Researcher: The binder, an antibody Fv, covers a surface of strands and adjoining loops on a DUF2187 domain-containing protein from Bacillales.

The target sequence is MLVKAKDFKAGMIIELEMMASYHASKNKVTKVVEIEEDVFYSEGDKEVMVDFIDYETKKGGVIILNPLQDYILVNG

The starting design is VH: QVQLKQSGPGLVAPSQSLSITCTVSGFSLSSLTVSWVRQPPGKGLEWLGVIQTDGTRYYNSALKSRLTISKDNSKSQVFLKMNSLQSEDTARYYCASAEGDDTELAYWGQGTSVTVSA VL: DVLMTQSPLSLPVSLGDQASISCRSSQSLVDSDGYTDLEWYLQKPGQSPKLLIYKASNRASGVPNRFSGSGSGTDFTLKISRVEAEDLGVYYCFQYFTFNPTFGGGTKLEIK

This is the structural model for those sequences.
Amino acid sequence: MLVKAKDFKAGMIIELEMMASYHASKNKVTKVVEIEEDVFYSEGDKEVMVDFIDYETKKGGVIILNPLQDYILVNG
Amino acid sequence: QVQLKQSGPGLVAPSQSLSITCTVSGFSLSSLTVSWVRQPPGKGLEWLGVIQTDGTRYYNSALKSRLTISKDNSKSQVFLKMNSLQSEDTARYYCASAEGDDTELAYWGQGTSVTVSA
Amino acid sequence: DVLMTQSPLSLPVSLGDQASISCRSSQSLVDSDGYTDLEWYLQKPGQSPKLLIYKASNRASGVPNRFSGSGSGTDFTLKISRVEAEDLGVYYCFQYFTFNPTFGGGTKLEIK
Repeated sequence: MLVKAKDFKAGMIIELEMMASYHASKNKVTKVVEIEEDVFYSEGDKEVMVDFIDYETKKGGVIILNPLQDYILVNG
Repeated sequence: QVQLKQSGPGLVAPSQSLSITCTVSGFSLSSLTVSWVRQPPGKGLEWLGVIQTDGTRYYNSALKSRLTISKDNSKSQVFLKMNSLQSEDTARYYCASAEGDDTELAYWGQGTSVTVSA
Repeated sequence: DVLMTQSPLSLPVSLGDQASISCRSSQSLVDSDGYTDLEWYLQKPGQSPKLLIYKASNRASGVPNRFSGSGSGTDFTLKISRVEAEDLGVYYCFQYFTFNPTFGGGTKLEIK
């Protein structure tokens, strides 16, 4: 099931395509993350701030996404 | 070789905004990951955030609400903006870039000294 | 957050001594590719930091072979076989394994 970043809610489990770490762009992997807070979105915003936790490691992060981009909702 | 040159204000009033520009030469910005790091006077280094080659950004969790990192590949420029500055934000601010896929902070700008005072 | 603990905070040496600087992470820094996401930097007085070691043990370009990095998992060491005056300054370790990368607190290498 697909969900747009603007519609992310706390507790959703999302597949993100991310670098394995912060290093250079070559090694993207699919990471499963839990959304920590509801995304705040106002119509016309070009980006949303997403608080997430890596499902495997339980380490949190903050990523900036396009609000209209679709993502795979794992637990929906 | 990648070169990073920084510009921006040195003195900022409390609760105002900081803007710093990092200009990249010697390599295409569209192929570089660029990070921002700061260092308060006499203290250690603190990572602020990163913008990756595809424009994906990650921010320091403690500063996320005040921080914006952006870039313009056509101008070879990366931008740091911070809002609501306080005295604790007094620091030297650096941009730094990866070298290939093996390093994260291989090349550093000269730093921009920012003082927040009334 | 991953805590990076450096020791000692200050390391007084005589020129020509061997120096050893420790960095410990609160979790393993080995990424999905099998590399260790740890770098070492030297910041000389009045200068920007300079990369010395990447992926825990690889010397960056132009770094003398008297510098060596080692370590496994959570314990890392930077060694300088014979300290020279140009080696004085503050050494930082840095992890970029997590989405909130962190530096160690620094180790100042200074003359006894």

How should I read the results?

Modeller: Every structure and effect on binding comes from computation, not experiment. Numbering runs sequentially along each chain. Binder residues carry HC or LC, for heavy or light chain, and all others are the target's. Each variant is compared with the baseline, the best design so far.

Researcher: HC Glu104 in CDR-H3 rests against His23, and LC Asp31 in CDR-L1 hydrogen-bonds to it. Does HC Glu104Arg/LC Asp31Leu make the binder stick better?

Modeller: No, predicted binding stays roughly where it was. The arginine only grazes Tyr22 and the leucine His23. LC Gln27 gains a hydrogen bond to Lys59, which may offset the losses.

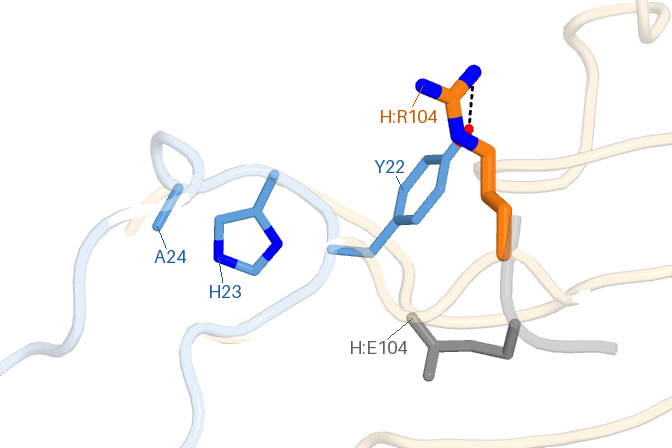
HC Glu104Arg beside Tyr22, His23 and Ala24, with the old side chain gray, the new one orange and target residues blue. Dashes in these pictures mark polar contacts in a single prediction; the text counts only contacts that most of the models share.

Researcher: LC Thr98 in CDR-L3 brushes Tyr22 and Lys59. Is LC Thr98Asp an upgrade?

Modeller: It's a sideways move in the prediction. Aspartate settles against Lys59, a sensible charge pairing, but forms no salt bridge. The baseline stays.

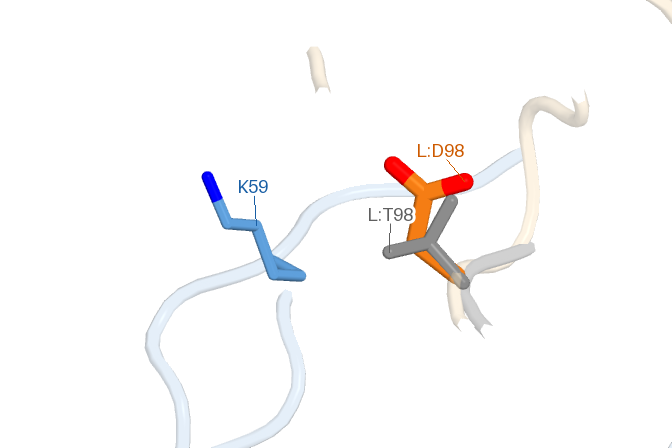
LC Thr98Asp beside Lys59.

Researcher: HC Thr53 in CDR-H2 just reaches Ser25. Does HC Thr53Arg improve or spoil binding?

Modeller: It is predicted to do neither. Arginine lies against Ala24, probably with little to gain from its charge on this neutral stretch of loop.

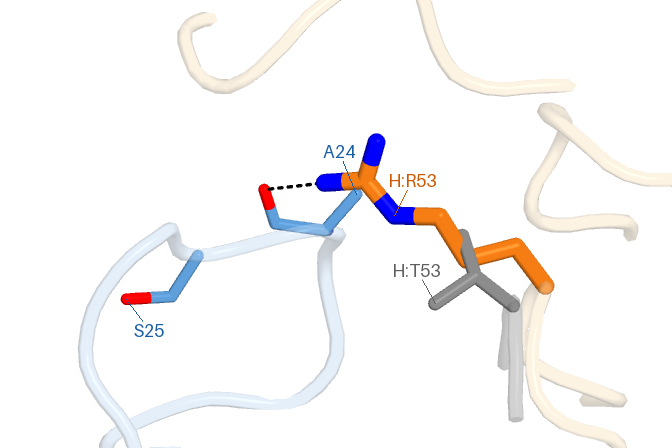
HC Thr53Arg with Ala24 and Ser25.

Researcher: HC Gln52, also in CDR-H2, leans on Met19. Does HC Gln52Phe strengthen binding?

Modeller: No, predicted binding is far worse, and the complex has no reliable arrangement. A rigid ring may be too bulky here, and it cannot hydrogen-bond to the nearby loop backbone.

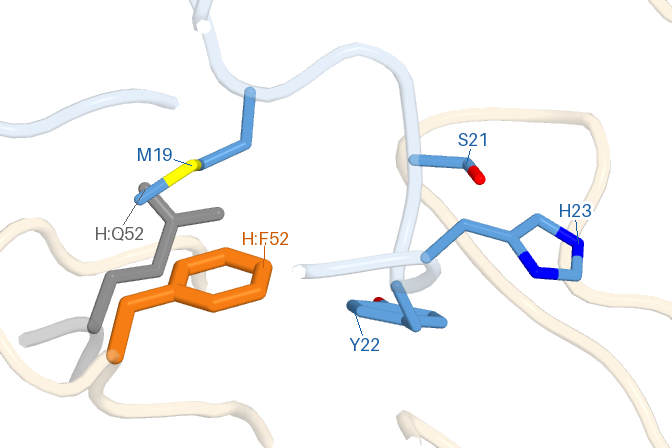
HC Gln52Phe with Met19, Ser21, Tyr22 and His23.

Researcher: LC Phe99 in CDR-L3 contacts Met18, Tyr22, Lys31 and Phe52, and its backbone hydrogen-bonds to Tyr22. Is LC Phe99Glu an upgrade?

Modeller: It's a large predicted downgrade, with no dependable binding position. Replacing the ring with a charge probably costs too much on this mostly hydrophobic patch.

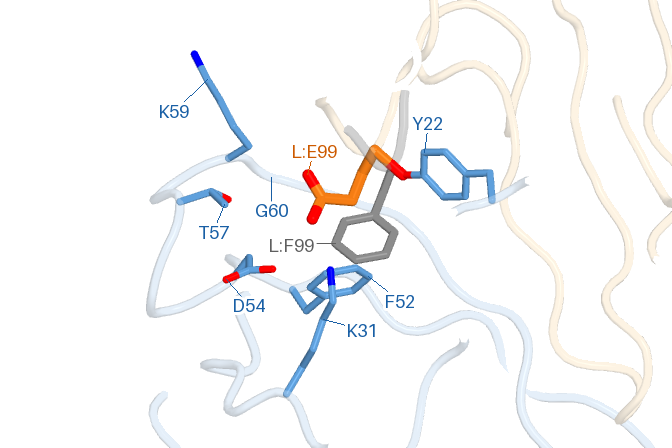
LC Phe99Glu amid Tyr22, Lys31, Phe52, Asp54, Thr57, Lys59 and Gly60 of the target.

Researcher: HC Tyr58 in CDR-H2 sits against Met18, Tyr22, Phe52 and Ile63. Does HC Tyr58Ser help or harm?

Modeller: It harms predicted binding badly, leaving the binder's placement uncertain. Serine keeps a hydroxyl but is presumably too small to cover those side chains.

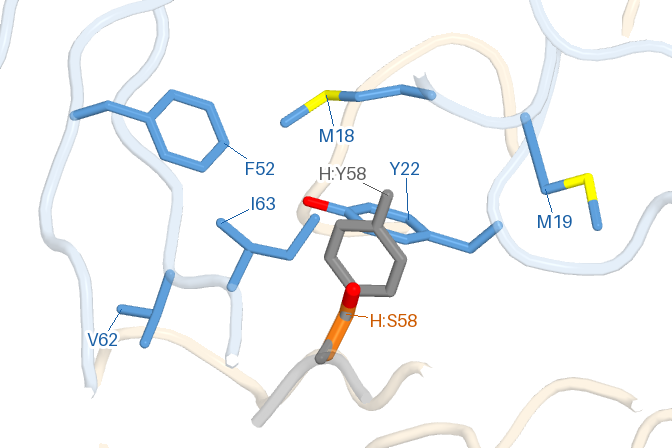
HC Tyr58Ser with Met18, Met19, Tyr22, Phe52, Val62 and Ile63.

Researcher: Alongside LC Phe99 on that patch, LC Asn100 makes a backbone hydrogen bond to Tyr22. Does LC Phe99Tyr/Asn100Arg tighten binding?

Modeller: Yes, predicted binding improves, and this becomes the baseline. The tyrosine keeps Met18, Tyr22 and Phe52, reaches Gly60 and hydrogen-bonds to the target's Asp54. The arginine only skims Tyr22 and Gly60, and both backbone bonds to Tyr22 go. A ring with an added polar tip plausibly helps, but neither change can be credited alone.

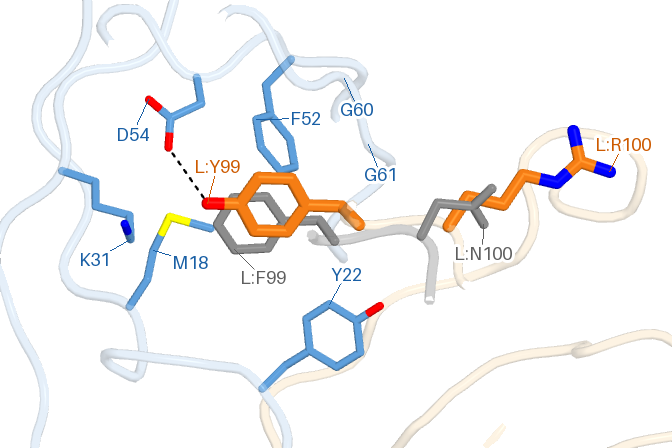
LC Phe99Tyr/Asn100Arg with the target's Met18, Tyr22, Lys31, Phe52, Asp54, Gly60 and Gly61.

Researcher: HC Tyr58 still touches Met18, Tyr22, Phe52 and Ile63. Is HC Tyr58Arg an upgrade?

Modeller: No, it's a steep predicted downgrade, without a trustworthy complex. Arginine has the length serine lacks, so the site seems to want a broad, uncharged ring.

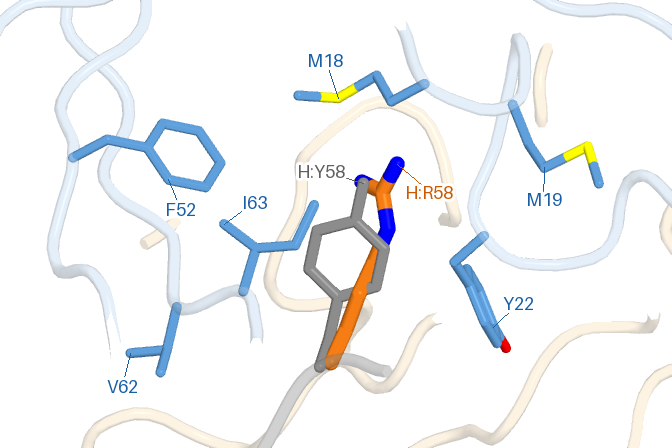
HC Tyr58Arg with Met18, Met19, Tyr22, Phe52, Val62 and Ile63.

Researcher: HC Asp102 in CDR-H3 grazes His23. Does changing it along with that tyrosine, as HC Tyr58Arg/Asp102Glu, improve or spoil binding?

Modeller: It is expected to spoil it severely, again with no reliable placement. The arginine alone does likewise, so this says little about the glutamate beyond its offering no rescue.

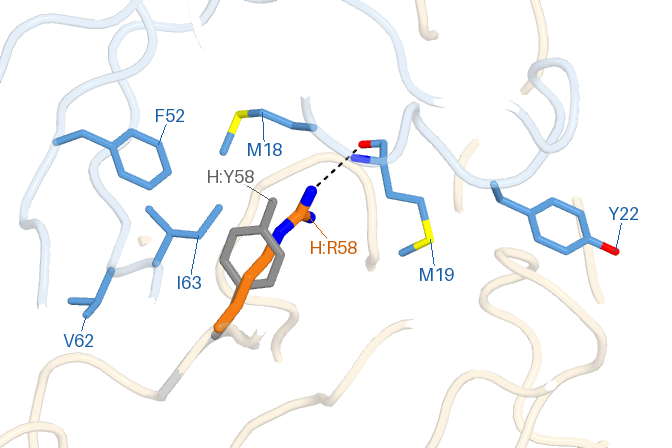
HC Tyr58Arg among Met18, Met19, Tyr22, Phe52, Val62 and Ile63.

Researcher: HC Thr56 in CDR-H2 rests on Ile63. Does HC Thr56Gln make the binder hold on better?

Modeller: Yes, modelled binding improves, and the change is carried forward. Glutamine keeps Ile63 and hydrogen-bonds to the Ile64 backbone, probably thanks to its longer reach. Elsewhere, LC Asp31 gains a salt bridge with Lys59, and LC Tyr99 a backbone hydrogen bond with Gly60.

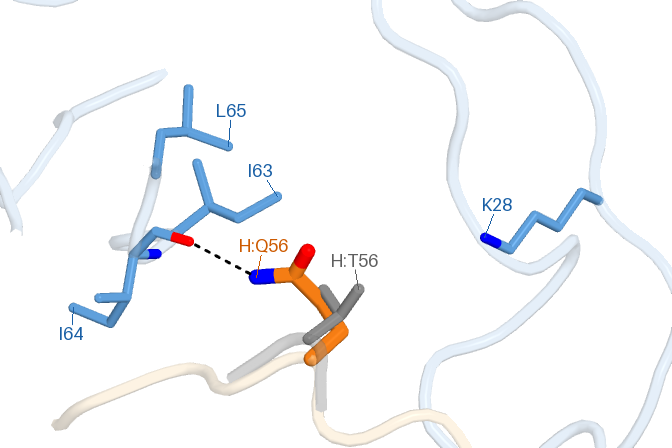
HC Thr56Gln with Lys28, Ile63, Ile64 and Leu65.

Researcher: HC Asp54 in CDR-H2 contacts Met19 and forms a salt bridge with Lys28. Is HC Asp54Met an upgrade?

Modeller: No, it's a major predicted downgrade, and no convincing complex emerges. Methionine might suit Met19, but it cannot balance the charge on Lys28.

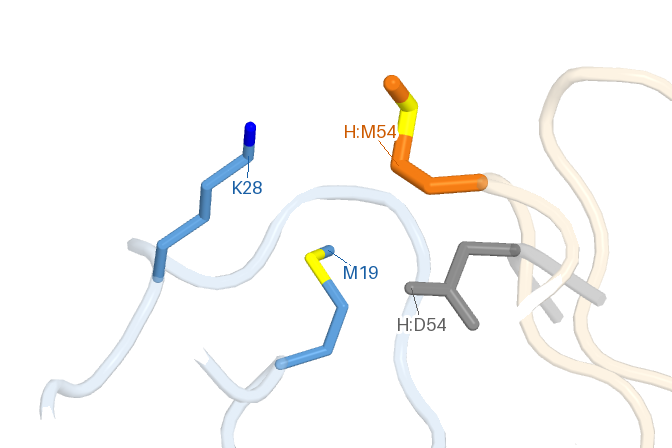
HC Asp54Met with Met19 and Lys28.

Researcher: Does HC Asp54Tyr, at the same spot by Met19 and Lys28, help or harm?

Modeller: It greatly harms predicted binding. Tyrosine touches both residues, but the salt bridge goes, and HC Val50 and HC Gln52 lose their contacts with Ser21 or Tyr22. Both replacements suggest that bulk cannot stand in for the negative charge.

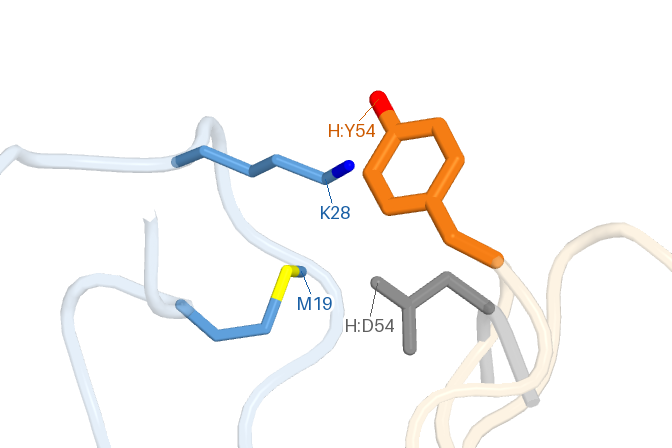
HC Asp54Tyr with Met19 and Lys28.

Researcher: LC Thr98 now lightly touches Tyr22, Lys59 and Gly60. Does LC Thr98Asp strengthen binding on this baseline?

Modeller: Yes, predicted binding improves, and the change is kept. Aspartate again lies against Lys59, but now LC Arg100 gains a salt bridge with Glu36 and contact with Gly61, while LC Tyr99 hydrogen-bonds to the Met19 backbone. The same change was neutral before, so its benefit may depend on these altered neighbours.

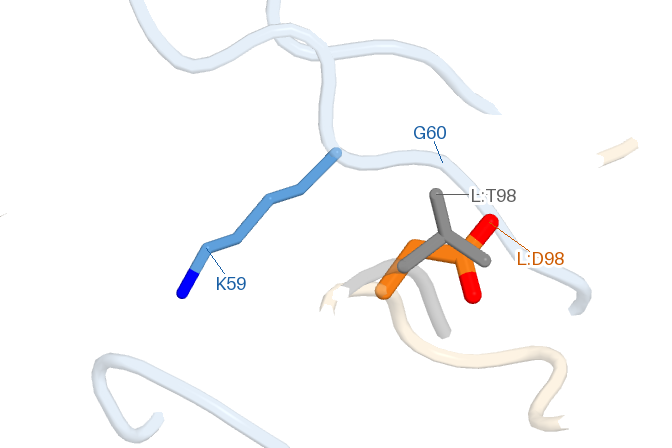
LC Thr98Asp with Lys59 and Gly60.

Researcher: LC Phe97 in CDR-L3 lies against Lys58 and Lys59. Is LC Phe97Trp an upgrade?

Modeller: Yes, it's a predicted upgrade and the new baseline. Tryptophan gives up Lys58 but stays on Lys59, adding a hydrogen bond through its own backbone. The larger ring may seat the loop better against that lysine. HC Thr53 also gains a hydrogen bond to the Ser25 backbone, while LC Tyr99 loses its bond to Met19.

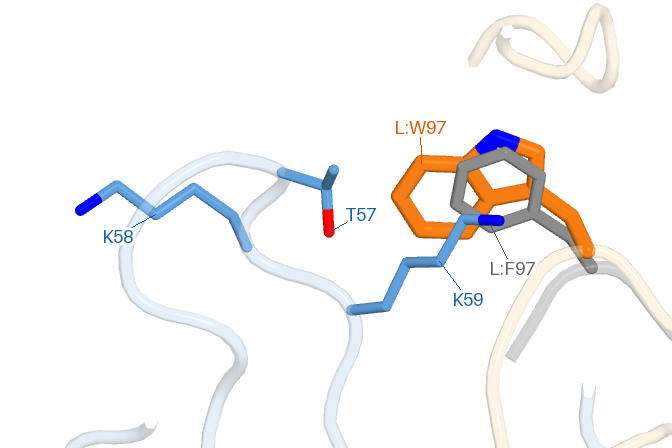
LC Phe97Trp with Thr57, Lys58 and Lys59.

Researcher: LC Pro101 in CDR-L3 sits against Tyr22. Does LC Pro101Gln improve or spoil binding?

Modeller: It tends to spoil it in the prediction, even though glutamine keeps the contact and hydrogen-bonds to Tyr22. LC Asp98 shifts from Lys59 to Gly60, so proline's rigidity may be what keeps the loop in shape.

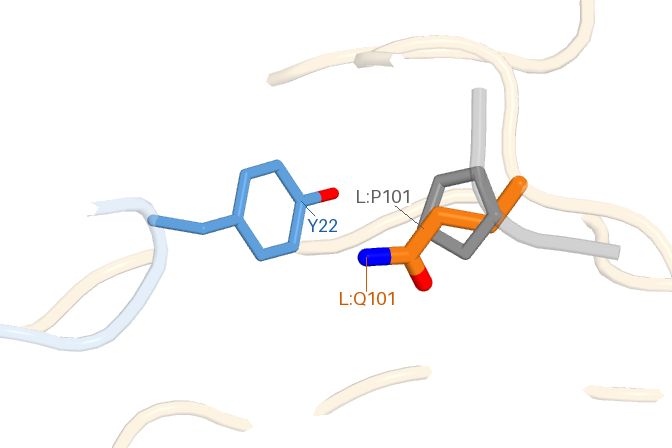
LC Pro101Gln beside Tyr22.

Researcher: LC Tyr99 contacts Met18, Tyr22, Phe52, Lys59 and Gly60, with a backbone hydrogen bond to Gly60. Does LC Tyr99Ser make the binder stick better?

Modeller: No, predicted binding is much worse, with no well-defined placement. Taken with the glutamate result, this suggests the position needs an aromatic ring.

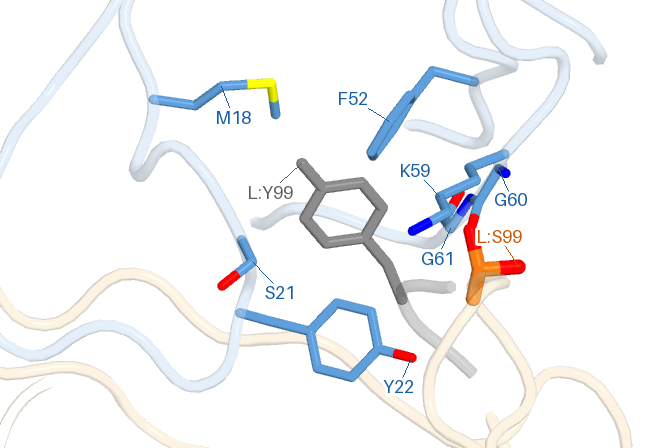
LC Tyr99Ser with Met18, Ser21, Tyr22, Phe52, Lys59, Gly60 and Gly61.

Researcher: Which design comes out best overall?

Modeller: The one carrying HC Thr56Gln and LC Phe97Trp/Thr98Asp/Phe99Tyr/Asn100Arg. It is predicted to bind far better than the starting design, and its interface is modelled with confidence.

Its sequence is VH: QVQLKQSGPGLVAPSQSLSITCTVSGFSLSSLTVSWVRQPPGKGLEWLGVIQTDGQRYYNSALKSRLTISKDNSKSQVFLKMNSLQSEDTARYYCASAEGDDTELAYWGQGTSVTVSA VL: DVLMTQSPLSLPVSLGDQASISCRSSQSLVDSDGYTDLEWYLQKPGQSPKLLIYKASNRASGVPNRFSGSGSGTDFTLKISRVEAEDLGVYYCFQYWDYRPTFGGGTKLEIK

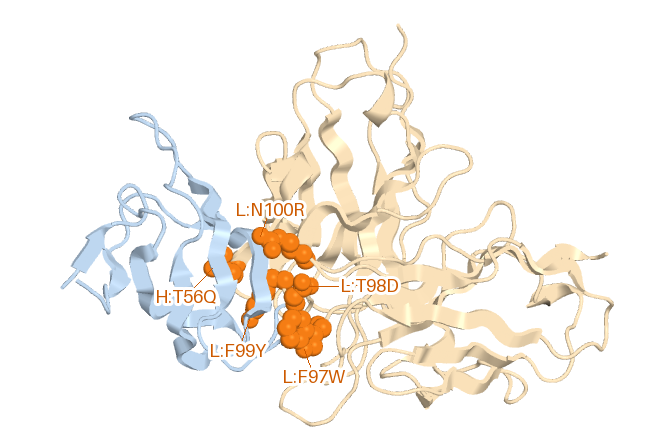
The whole final complex, with the target pale blue, the binder pale orange and side chains that differ from the start as orange spheres.

Researcher: What does this target want from a binder?

Modeller: The predictions favor aromatic rings at HC 58 and LC 99, covering Met18, Tyr22 and Phe52. Around them, CDR-H2 does best with aspartate at HC 54 for Lys28, glutamine at HC 52 for the Ser21 and Tyr22 backbone, and glutamine at HC 56 for the Ile64 backbone. That last bond adds to the backbone pairing of HC Arg57 and HC Tyr59 with Ile64 and Val62.

In CDR-L3, they favor tryptophan at LC 97 and aspartate at LC 98 against Lys59, with arginine at LC 100 reaching Glu36 and proline at LC 101 on Tyr22. They argue against small or charged replacements for the two central rings, a bulky ring at HC 52, removing the charge at HC 54, and trading the proline for an extra hydrogen bond.